Q: What surface does this antibody Fv cover on its target, an HTH arsR-type domain-containing protein? Here are the sequences.

Target: MVQYSALDATFAALADPTRRGILRRLGEGACSISDLAELFEMTLTGIKKHVGLLEDAGMVVTEKRGRVRYCMLGTNSLEREVAWIRDYQLSLEGRLNRLDEFLNRTEGTS

Starting Fv: VH: QVQLVQSGAEVKKPGSSVKVSCKASGYTKKQGPASWVRQAPGQGLEYLGYIAQGDGQANYNEKFKGRVTITADKSTSTAYMELSSLRSEDTAVYYCARLVMSKDGENIKYVWGQGTMVTVSS VL: DVVMTQSPLSLPVTLGQPASISCRSSQSLLAINGINLLNWFQQRPGQSPRRLIYKASNRDSGVPDRFSGSGSGTDFTLKISRVEAEDVGVYYCMQNVGFISTFGQGTKLEIK

A model of the two together, with the target as the first chain:
């Protein structure tokens, strides 16, 4: 059985500069889908696709008020994702320190 | 380097209406929603509402019971706020404000107009 | 319906000393990954408001680093590490979780 992890969905949603821009704008408060389309110079269909990916990842929610659909930041925790990045960063620092030690020992032989 | 320039001060009688304009100058076509905030003399800031520019739909603070109308004209980069059935307690400075964003959303500024004094007196 | 409550409402400070302003919301302003939808504004005498802090802790462009914001959920703090004469004015917190933003009552900072 194939299972998409919440971690994979979150990172996939964040891997696009337009989607990151949308999240940054929503950090300033709710924004209509039409206004997002104008801000990013995209069609409504294009923006809806991006918003859908963010909504599927739990990062945004949408709400219709009258004829206008608004987008706002979701309330889901990203603690698991942040922990992964933090652990990877610490591991990378360890690898870079070991690589630096190796290169210093072999610098005179190159 | 975006400025919001508002229309001049107004003196009004109770029961009348006022319409305040807010024009963006130095502005690209990438405008955020226009918000309106007021401040009675010696008092704090009070949010009136904003307009979503894509569909021209405004959202209002319920306190004003349909007395406020917010509109925008994209061709002139101008937003408007009209307050009807004026009362003495509507005496205030009225501000417009906008989020101004880069295309990619990386740079966001919160810009205020200079304010418009509206005095309601008999 | 999010009520924002500031304290103190009046804050006399000696020049060069730190200042601290509290803001409490009636409901959580917390969004994804610890992002809090809270702004701080400064209004100098006779001027329009100016944003100092967004997302509870991020300084807006051109804001001196003596200004800092902290807090999460319902409790937030604006700090000025060393008050200068130009810091005189009224400070407001504002939530933007809902469709209609609300402000705290304001804190008037004065040099004593």
């Amino acid at each position: 059985m194939v299972q998409y992890s919440a971690l994979d969905a979150t990172f996939a949603a964040l891997a696009d500069p337009t989607r990151r821009g949308i999240l940054r704008r929503l950090g300033e408060g709710a924004c209509s889908i039409s206004d997002l389309a104008e801000l990013f110079e995209m069609t409504l269909t294009g923006i809806k696709k991006h918003v859908g990916l963010l909504e599927d990842a739990g990062m945004v929610v949408t709400e219709k008020r009258g004829r206008v659909r608004y987008c706002m930041l979701g309330t889901n925790s990203l603690e698991r994702e942040v922990a992964w990045i933090r652990d990877y960063q610490l591991s990378l620092e360890g690898r870079l320190n070991r690589l630096d030690e190796f290169l210093n020992r072999t610098e005179g032989t190159s | 380097q975006v400025q919001l320039v508002q229309s001049g001060a107004e003196v009004k009688k109770p029961g009348s209406s006022v319409k305040v304009s807010c024009k963006a100058s130095g502005y690209t076509k990438k405008q955020g929603p226009a918000s309106w905030v007021r401040q009675a003399p010696g008092q704090g800031l009070e949010y009136l509402g904003y307009i979503a520019q894509g569909d021209g739909q405004a959202n209002y603070n319920e306190k004003f019971k349909g007395r406020v109308t917010i509109t925008a004209d994209k061709s002139t980069s101008t937003a408007y706020m009209e307050l009807s059935s004026l009362r003495s307690e509507d005496t205030a400075v009225y501000y417009c404000a906008r989020l101004v964003m880069s295309k990619d959303g990386e740079n966001i500024k919160y810009v205020w107009g200079q304010g418009t004094m509206v005095t309601v007196s008999s | 319906d999010v009520v924002m409550t500031q304290s103190p409402l009046s804050l006399p400070v000696t020049l060069g000393q730190p200042a601290s302003i509290s803001c409490r919301s009636s409901q959580s302003l917390l969004a994804i990954n610890g992002i809090n939808l809270l702004n701080w504004f400064q209004q100098r005498p006779g001027q329009s408001p100016r944003r100092l802090i967004y997302k509870a802790s991020n300084r807006d462009s051109g804001v001196p680093d003596r200004f800092s914001g902290s807090g999460s959920g319902t409790d937030f703090t604006l700090k000025i590490s060393r008050v200068e004469a130009e810091d005189v004015g009224v400070y407001y917190c504002m939530q933007n979780v809902g469709f209609i933003s609300t402000f705290g009552q304001g804190t008037k900072l004065e040099i004593k």

A: It covers helical segments rich in charged side chains, along with neighboring strands and loops that offer hydrophobic surface. All the structures and binding effects discussed here are computed, not measured.

Numbering is sequential along each chain and follows no antibody scheme. Binder residues are marked heavy or light, and all others belong to the target. Each mutant is built on and compared with the template, meaning the best design so far.

Q: What does light p.Ile32His do in CDR-L1?

A: Light Ile32 rests against Met59 and Leu78 and shares a backbone hydrogen bond with Gly74. The mutant scores level with the starting design, which remains the template. Histidine lies against Gly74 and Thr75 instead, and light Leu37 leaves Gly27. The contacts do not explain why these losses cost so little.

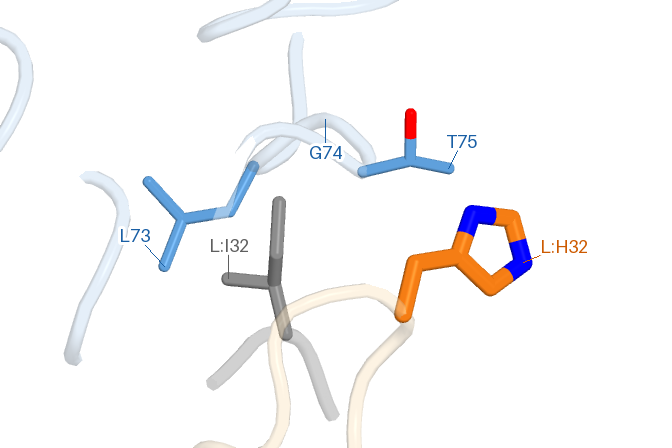
Light p.Ile32His near target Leu73, Gly74 and Thr75, with the old side chain in gray overlaid on the new pose, the new one in orange and target residues in blue. These views use one predicted model apiece and draw its polar contacts as dashes; some don't hold up in repeat predictions, and the text doesn't count them.

Q: How about heavy p.Asn59Leu/p.Ile108Glu?

A: Heavy Asn59 in CDR-H2 hydrogen-bonds to Arg65 and Tyr70, while heavy Ile108 in CDR-H3 lies against Arg24, Arg25 and Glu28. The pair brings a large predicted loss and is dropped. No reliable bound structure emerges. Leucine cannot make asparagine's hydrogen bonds, and glutamate might be repelled by Glu28, but this mutant cannot separate the two effects.

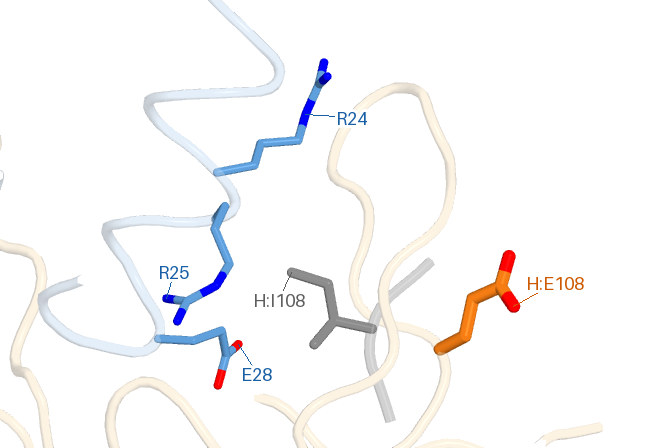
Heavy p.Ile108Glu with target Arg24, Arg25 and Glu28.

Q: What happens with heavy p.Gln53Thr/light p.Asn33Ala?

A: Heavy Gln53 in CDR-H2 hydrogen-bonds through its backbone to Asp35, and light Asn33 in CDR-L1 touches Leu78. This mutant scores far above the template and replaces it. Both new residues keep those contacts, while heavy Gln57 gains a hydrogen bond to Tyr70 and light Ile32 reaches Asn76. Smaller side chains may let the loops settle more closely, though neither substitution can be credited alone.

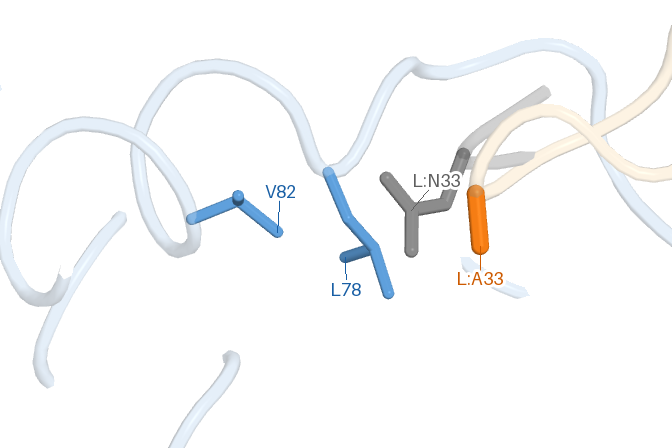
Light p.Asn33Ala with target Leu78 and Val82.

Q: And light p.Ile32Phe?

A: In this template, light Ile32 touches Met59 and the stretch from Leu73 to Asn76, with its backbone bond to Gly74. Phenylalanine is predicted to strengthen binding and is carried forward. It keeps that bond and adds Leu23 and Leu78 while giving up Thr75. Light Ala33 gains a backbone bond to Asn76, although light Ile35 loses Leu73. The larger nonpolar ring probably fills this hydrophobic patch better than isoleucine or the more polar histidine.

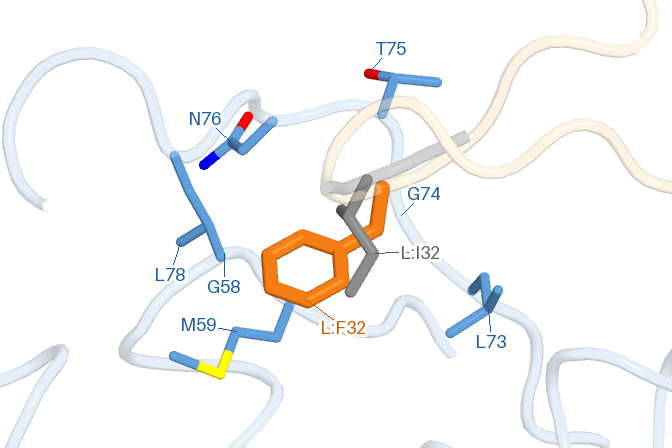
Light p.Ile32Phe among target Met59, Leu73, Gly74, Asn76 and Leu78.

Q: In CDR-H3, what comes of heavy p.Met101His?

A: Heavy Met101 sits against Arg25, Leu39 and Phe40. The prediction is essentially unchanged, so methionine stays. Histidine retains Arg25 and Leu39 but not Phe40, and the backbone bonds from heavy Thr53 to Asp35 and heavy Gly105 to Arg24 disappear. The remaining packing may be enough here.

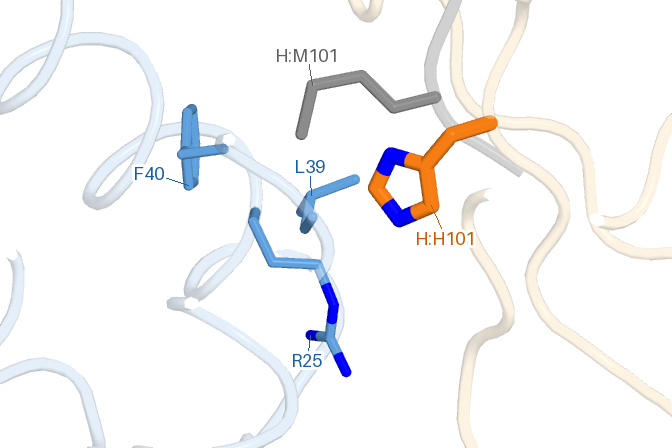
Heavy p.Met101His beside target Arg25, Leu39 and Phe40.

Q: What about heavy p.Gly54His in CDR-H2?

A: Heavy Gly54 makes a backbone hydrogen bond to Asp35. The mutant comes out about even and is not kept. Histidine preserves the bond and leans on Ser34 and Asp35, and heavy Lys103 forms a salt bridge with Glu41. There seems to be room for a side chain, but extra contacts need not bring a predicted gain.

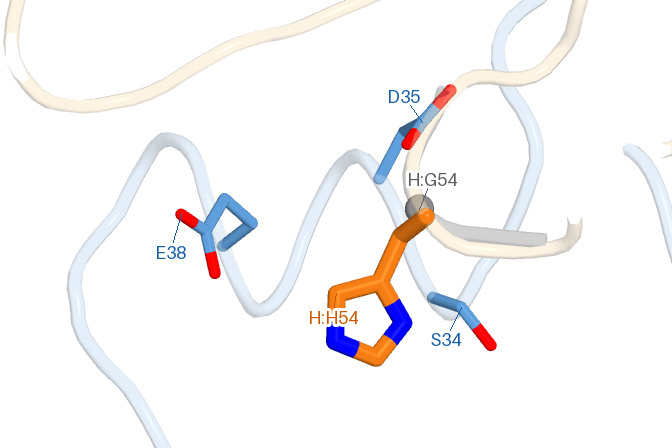
Heavy p.Gly54His with target Ser34, Asp35 and Glu38.

Q: How does heavy p.Lys29His fare in CDR-H1?

A: Heavy Lys29 only grazes Glu38 and Glu41. Predicted binding holds steady, and the template stands. Histidine hydrogen-bonds to Glu41, perhaps merely trading a loose charge attraction for a polar contact of similar worth.

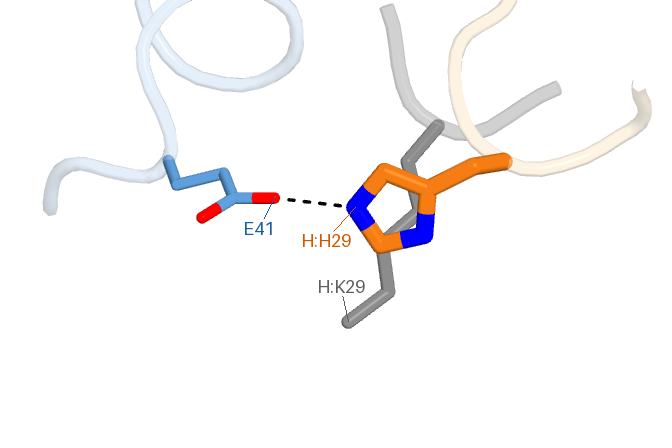
Heavy p.Lys29His next to target Glu41.

Q: What is the effect of heavy p.Thr53Pro/light p.Ala31Gln?

A: Heavy Thr53 bonds through its backbone to Asp35, and light Ala31 in CDR-L1 touches Leu73. The pair comes out behind in the prediction and is set aside. Glutamine still meets Leu73, but proline hardly reaches Asp35, and heavy Tyr50 and heavy Ala52 both lose Tyr70. Proline lacks a backbone NH and restricts loop shape, making it a plausible cause, although glutamine may contribute.

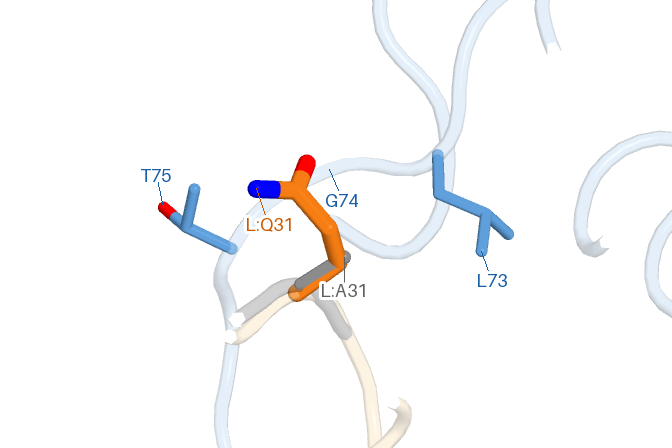
Light p.Ala31Gln alongside target Leu73, Gly74 and Thr75.

Q: And heavy p.Gly105Gln in CDR-H3?

A: The backbone of heavy Gly105 hydrogen-bonds to Arg24. This mutant scores about the same as the template, so glycine remains. Glutamine keeps the bond, which needs no particular side chain, and also touches Phe40. That added contact apparently counts for little.

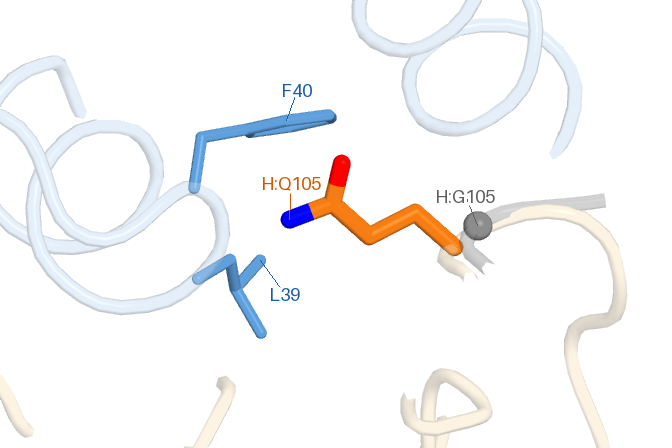
Heavy p.Gly105Gln near target Leu39 and Phe40.

Q: What does light p.Phe99Gln do in CDR-L3?

A: Light Phe99 is nestled among Ala30, Glu63, Arg65, Tyr70 and Met72. The substitution is predicted to weaken binding and is not adopted. Glutamine holds only Arg65 and Tyr70, and packing is also lost between heavy Ile108 and Arg25 and between light Asn96 and Glu28. A broad aromatic ring likely covers this surface in a way that a flexible polar side chain cannot.

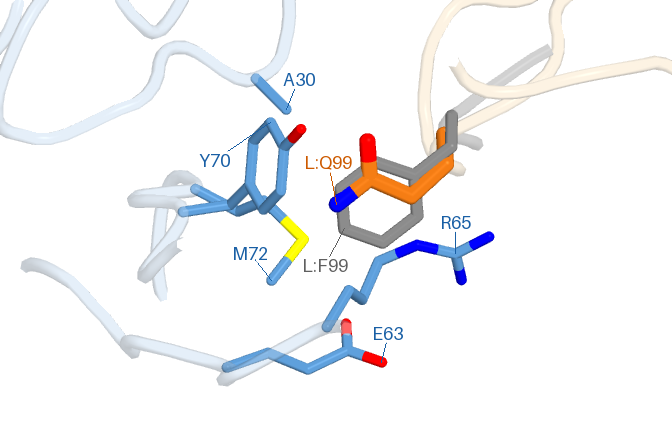
Light p.Phe99Gln among target Ala30, Glu63, Arg65, Tyr70 and Met72.

Q: How about heavy p.Ile108Trp?

A: Heavy Ile108 lies along Arg24, Arg25 and Glu28. The prediction is roughly a tie, leaving isoleucine in place. Tryptophan keeps Arg25 and Glu28 and exchanges Arg24 for Leu39. Heavy Glu106 gains a backbone bond to Arg24, while contacts elsewhere with Asp35, Phe40 and Tyr70 are lost. The bulk seems to be accommodated through offsetting changes.

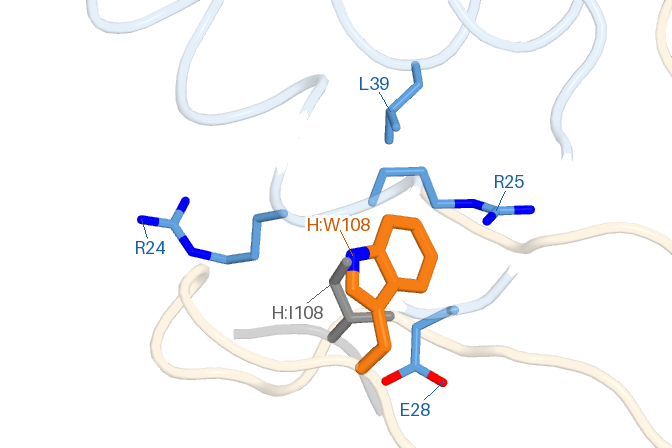
Heavy p.Ile108Trp with target Arg24, Arg25, Glu28 and Leu39.

Q: What follows from heavy p.Asn59Trp?

A: Heavy Asn59 supplies hydrogen bonds to Arg65 and Tyr70. The mutant scores far below the template and is discarded. Tryptophan rests on Tyr70 but makes neither bond. Heavy Gln57 also loses its bond to the Arg65 backbone, and heavy Ala52 parts from Tyr70. The site appears to need a compact polar side chain, which would also fit the earlier mutant carrying leucine here.

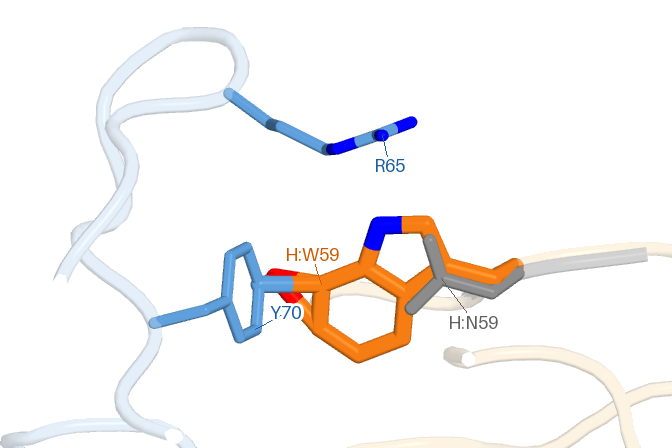
Heavy p.Asn59Trp beside target Arg65 and Tyr70.

Q: In CDR-H1, what about heavy p.Lys30Arg?

A: In the template, heavy Lys30 just brushes Leu39 and Glu41. Arginine gives a predicted gain, and this mutant becomes the template. It lies against Glu38, Leu39 and Glu41 and forms a salt bridge with Glu41. Nearby, heavy Gln31 gains a backbone bond to Glu38, and heavy Pro33 meets Asp35. Since the charge is unchanged, arginine's longer reach and flat guanidinium group probably make the difference.

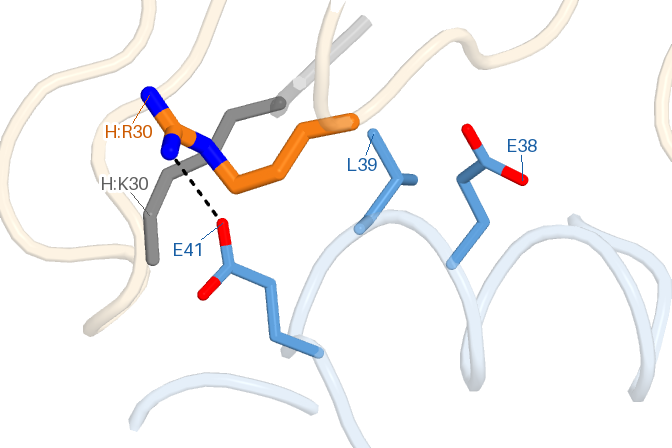
Heavy p.Lys30Arg with target Glu38, Leu39 and Glu41.

Q: What happens with heavy p.Ala52Val in CDR-H2?

A: Heavy Ala52 touches Tyr70. Valine comes out far behind in the prediction, so alanine is retained. The new side chain contacts Ser32 and Asp35 as well as Tyr70, but the backbone bonds from heavy Thr53 to Asp35 and heavy Gln31 to Glu38 are gone. Its branched shape likely crowds a tight space and displaces the surrounding backbone.

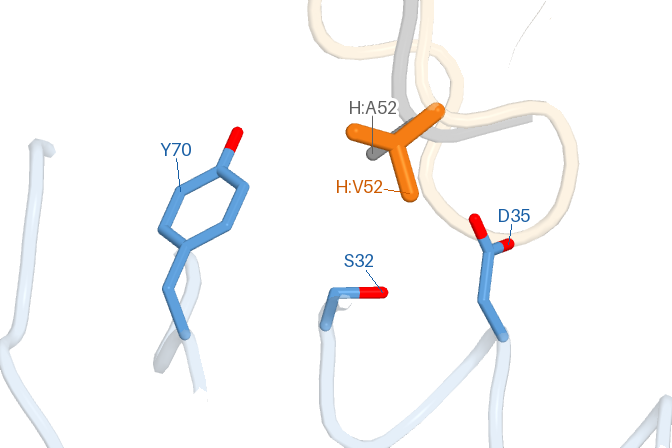
Heavy p.Ala52Val among target Ser32, Asp35 and Tyr70.

Q: And heavy p.Glu106Arg in CDR-H3?

A: Heavy Glu106 forms a salt bridge with Arg24. There is no clear predicted change, and glutamate stays. Arginine puts a positive charge close to Arg24, which would ordinarily be unfavorable, so the contacts do not account for this result.

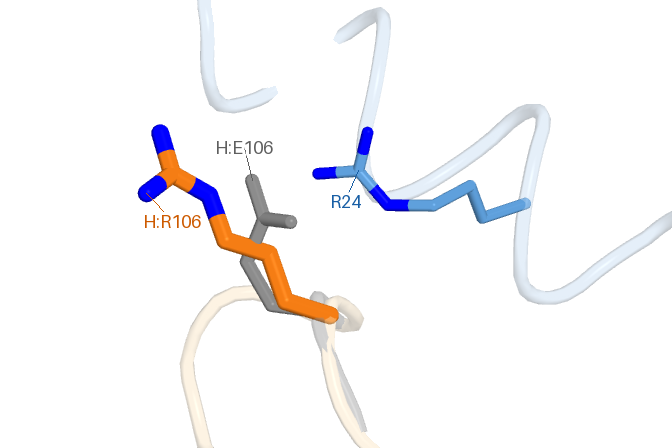
Heavy p.Glu106Arg next to target Arg24.

Q: How does heavy p.Tyr50His fare in CDR-H2?

A: Heavy Tyr50 leans on Tyr70. The mutant scores on a par with the template, which is kept. Histidine makes no lasting contact with the target, suggesting that this particular packing adds little.

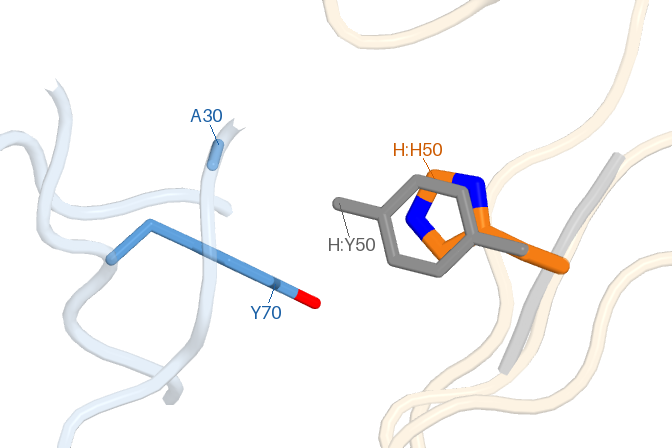
Heavy p.Tyr50His with target Ala30 and Tyr70.

Q: Which design ranks highest overall?

A: It carries heavy p.Lys30Arg/p.Gln53Thr and light p.Ile32Phe/p.Asn33Ala. It scores far above the starting design, and its interface is predicted with confidence.

Its sequence: VH: QVQLVQSGAEVKKPGSSVKVSCKASGYTKRQGPASWVRQAPGQGLEYLGYIATGDGQANYNEKFKGRVTITADKSTSTAYMELSSLRSEDTAVYYCARLVMSKDGENIKYVWGQGTMVTVSS VL: DVVMTQSPLSLPVTLGQPASISCRSSQSLLAFAGINLLNWFQQRPGQSPRRLIYKASNRDSGVPDRFSGSGSGTDFTLKISRVEAEDVGVYYCMQNVGFISTFGQGTKLEIK

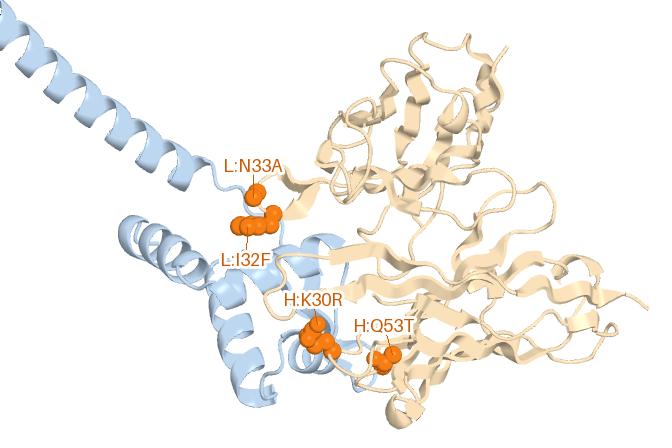
The whole final complex, with the target in pale blue, the binder in pale orange and side chains that differ from the start as orange spheres.

Q: So what does this target want from a binder?

A: On the light chain, the predictions favor nonpolar aromatic rings: light Phe32 in the patch formed by Leu23, Met59, Leu73 and Leu78, and light Phe99 against Tyr70 and Met72. On the heavy chain, they favor a compact hydrogen-bonding residue, heavy Asn59, for Arg65 and Tyr70, and a long positive one, heavy Arg30, for Glu41. They also favor keeping heavy Ala52 small, next to the backbone that holds Asp35. The short side chains of heavy Thr53 and light Ala33 are supported only as a pair.

Heavy positions 29, 50, 54, 101, 105 and 106 each tolerate the replacement tried, as heavy 108 does tryptophan, without predicted benefit. The predictions argue against added bulk at heavy 52 or 59 and against trading the ring at light 99 for glutamine. Proline at heavy 53 and glutamate at heavy 108 are also suspect, though neither appears alone. Across this surface, they favor added packing that leaves the hydrogen bonds to Asp35, Arg65 and Tyr70 intact.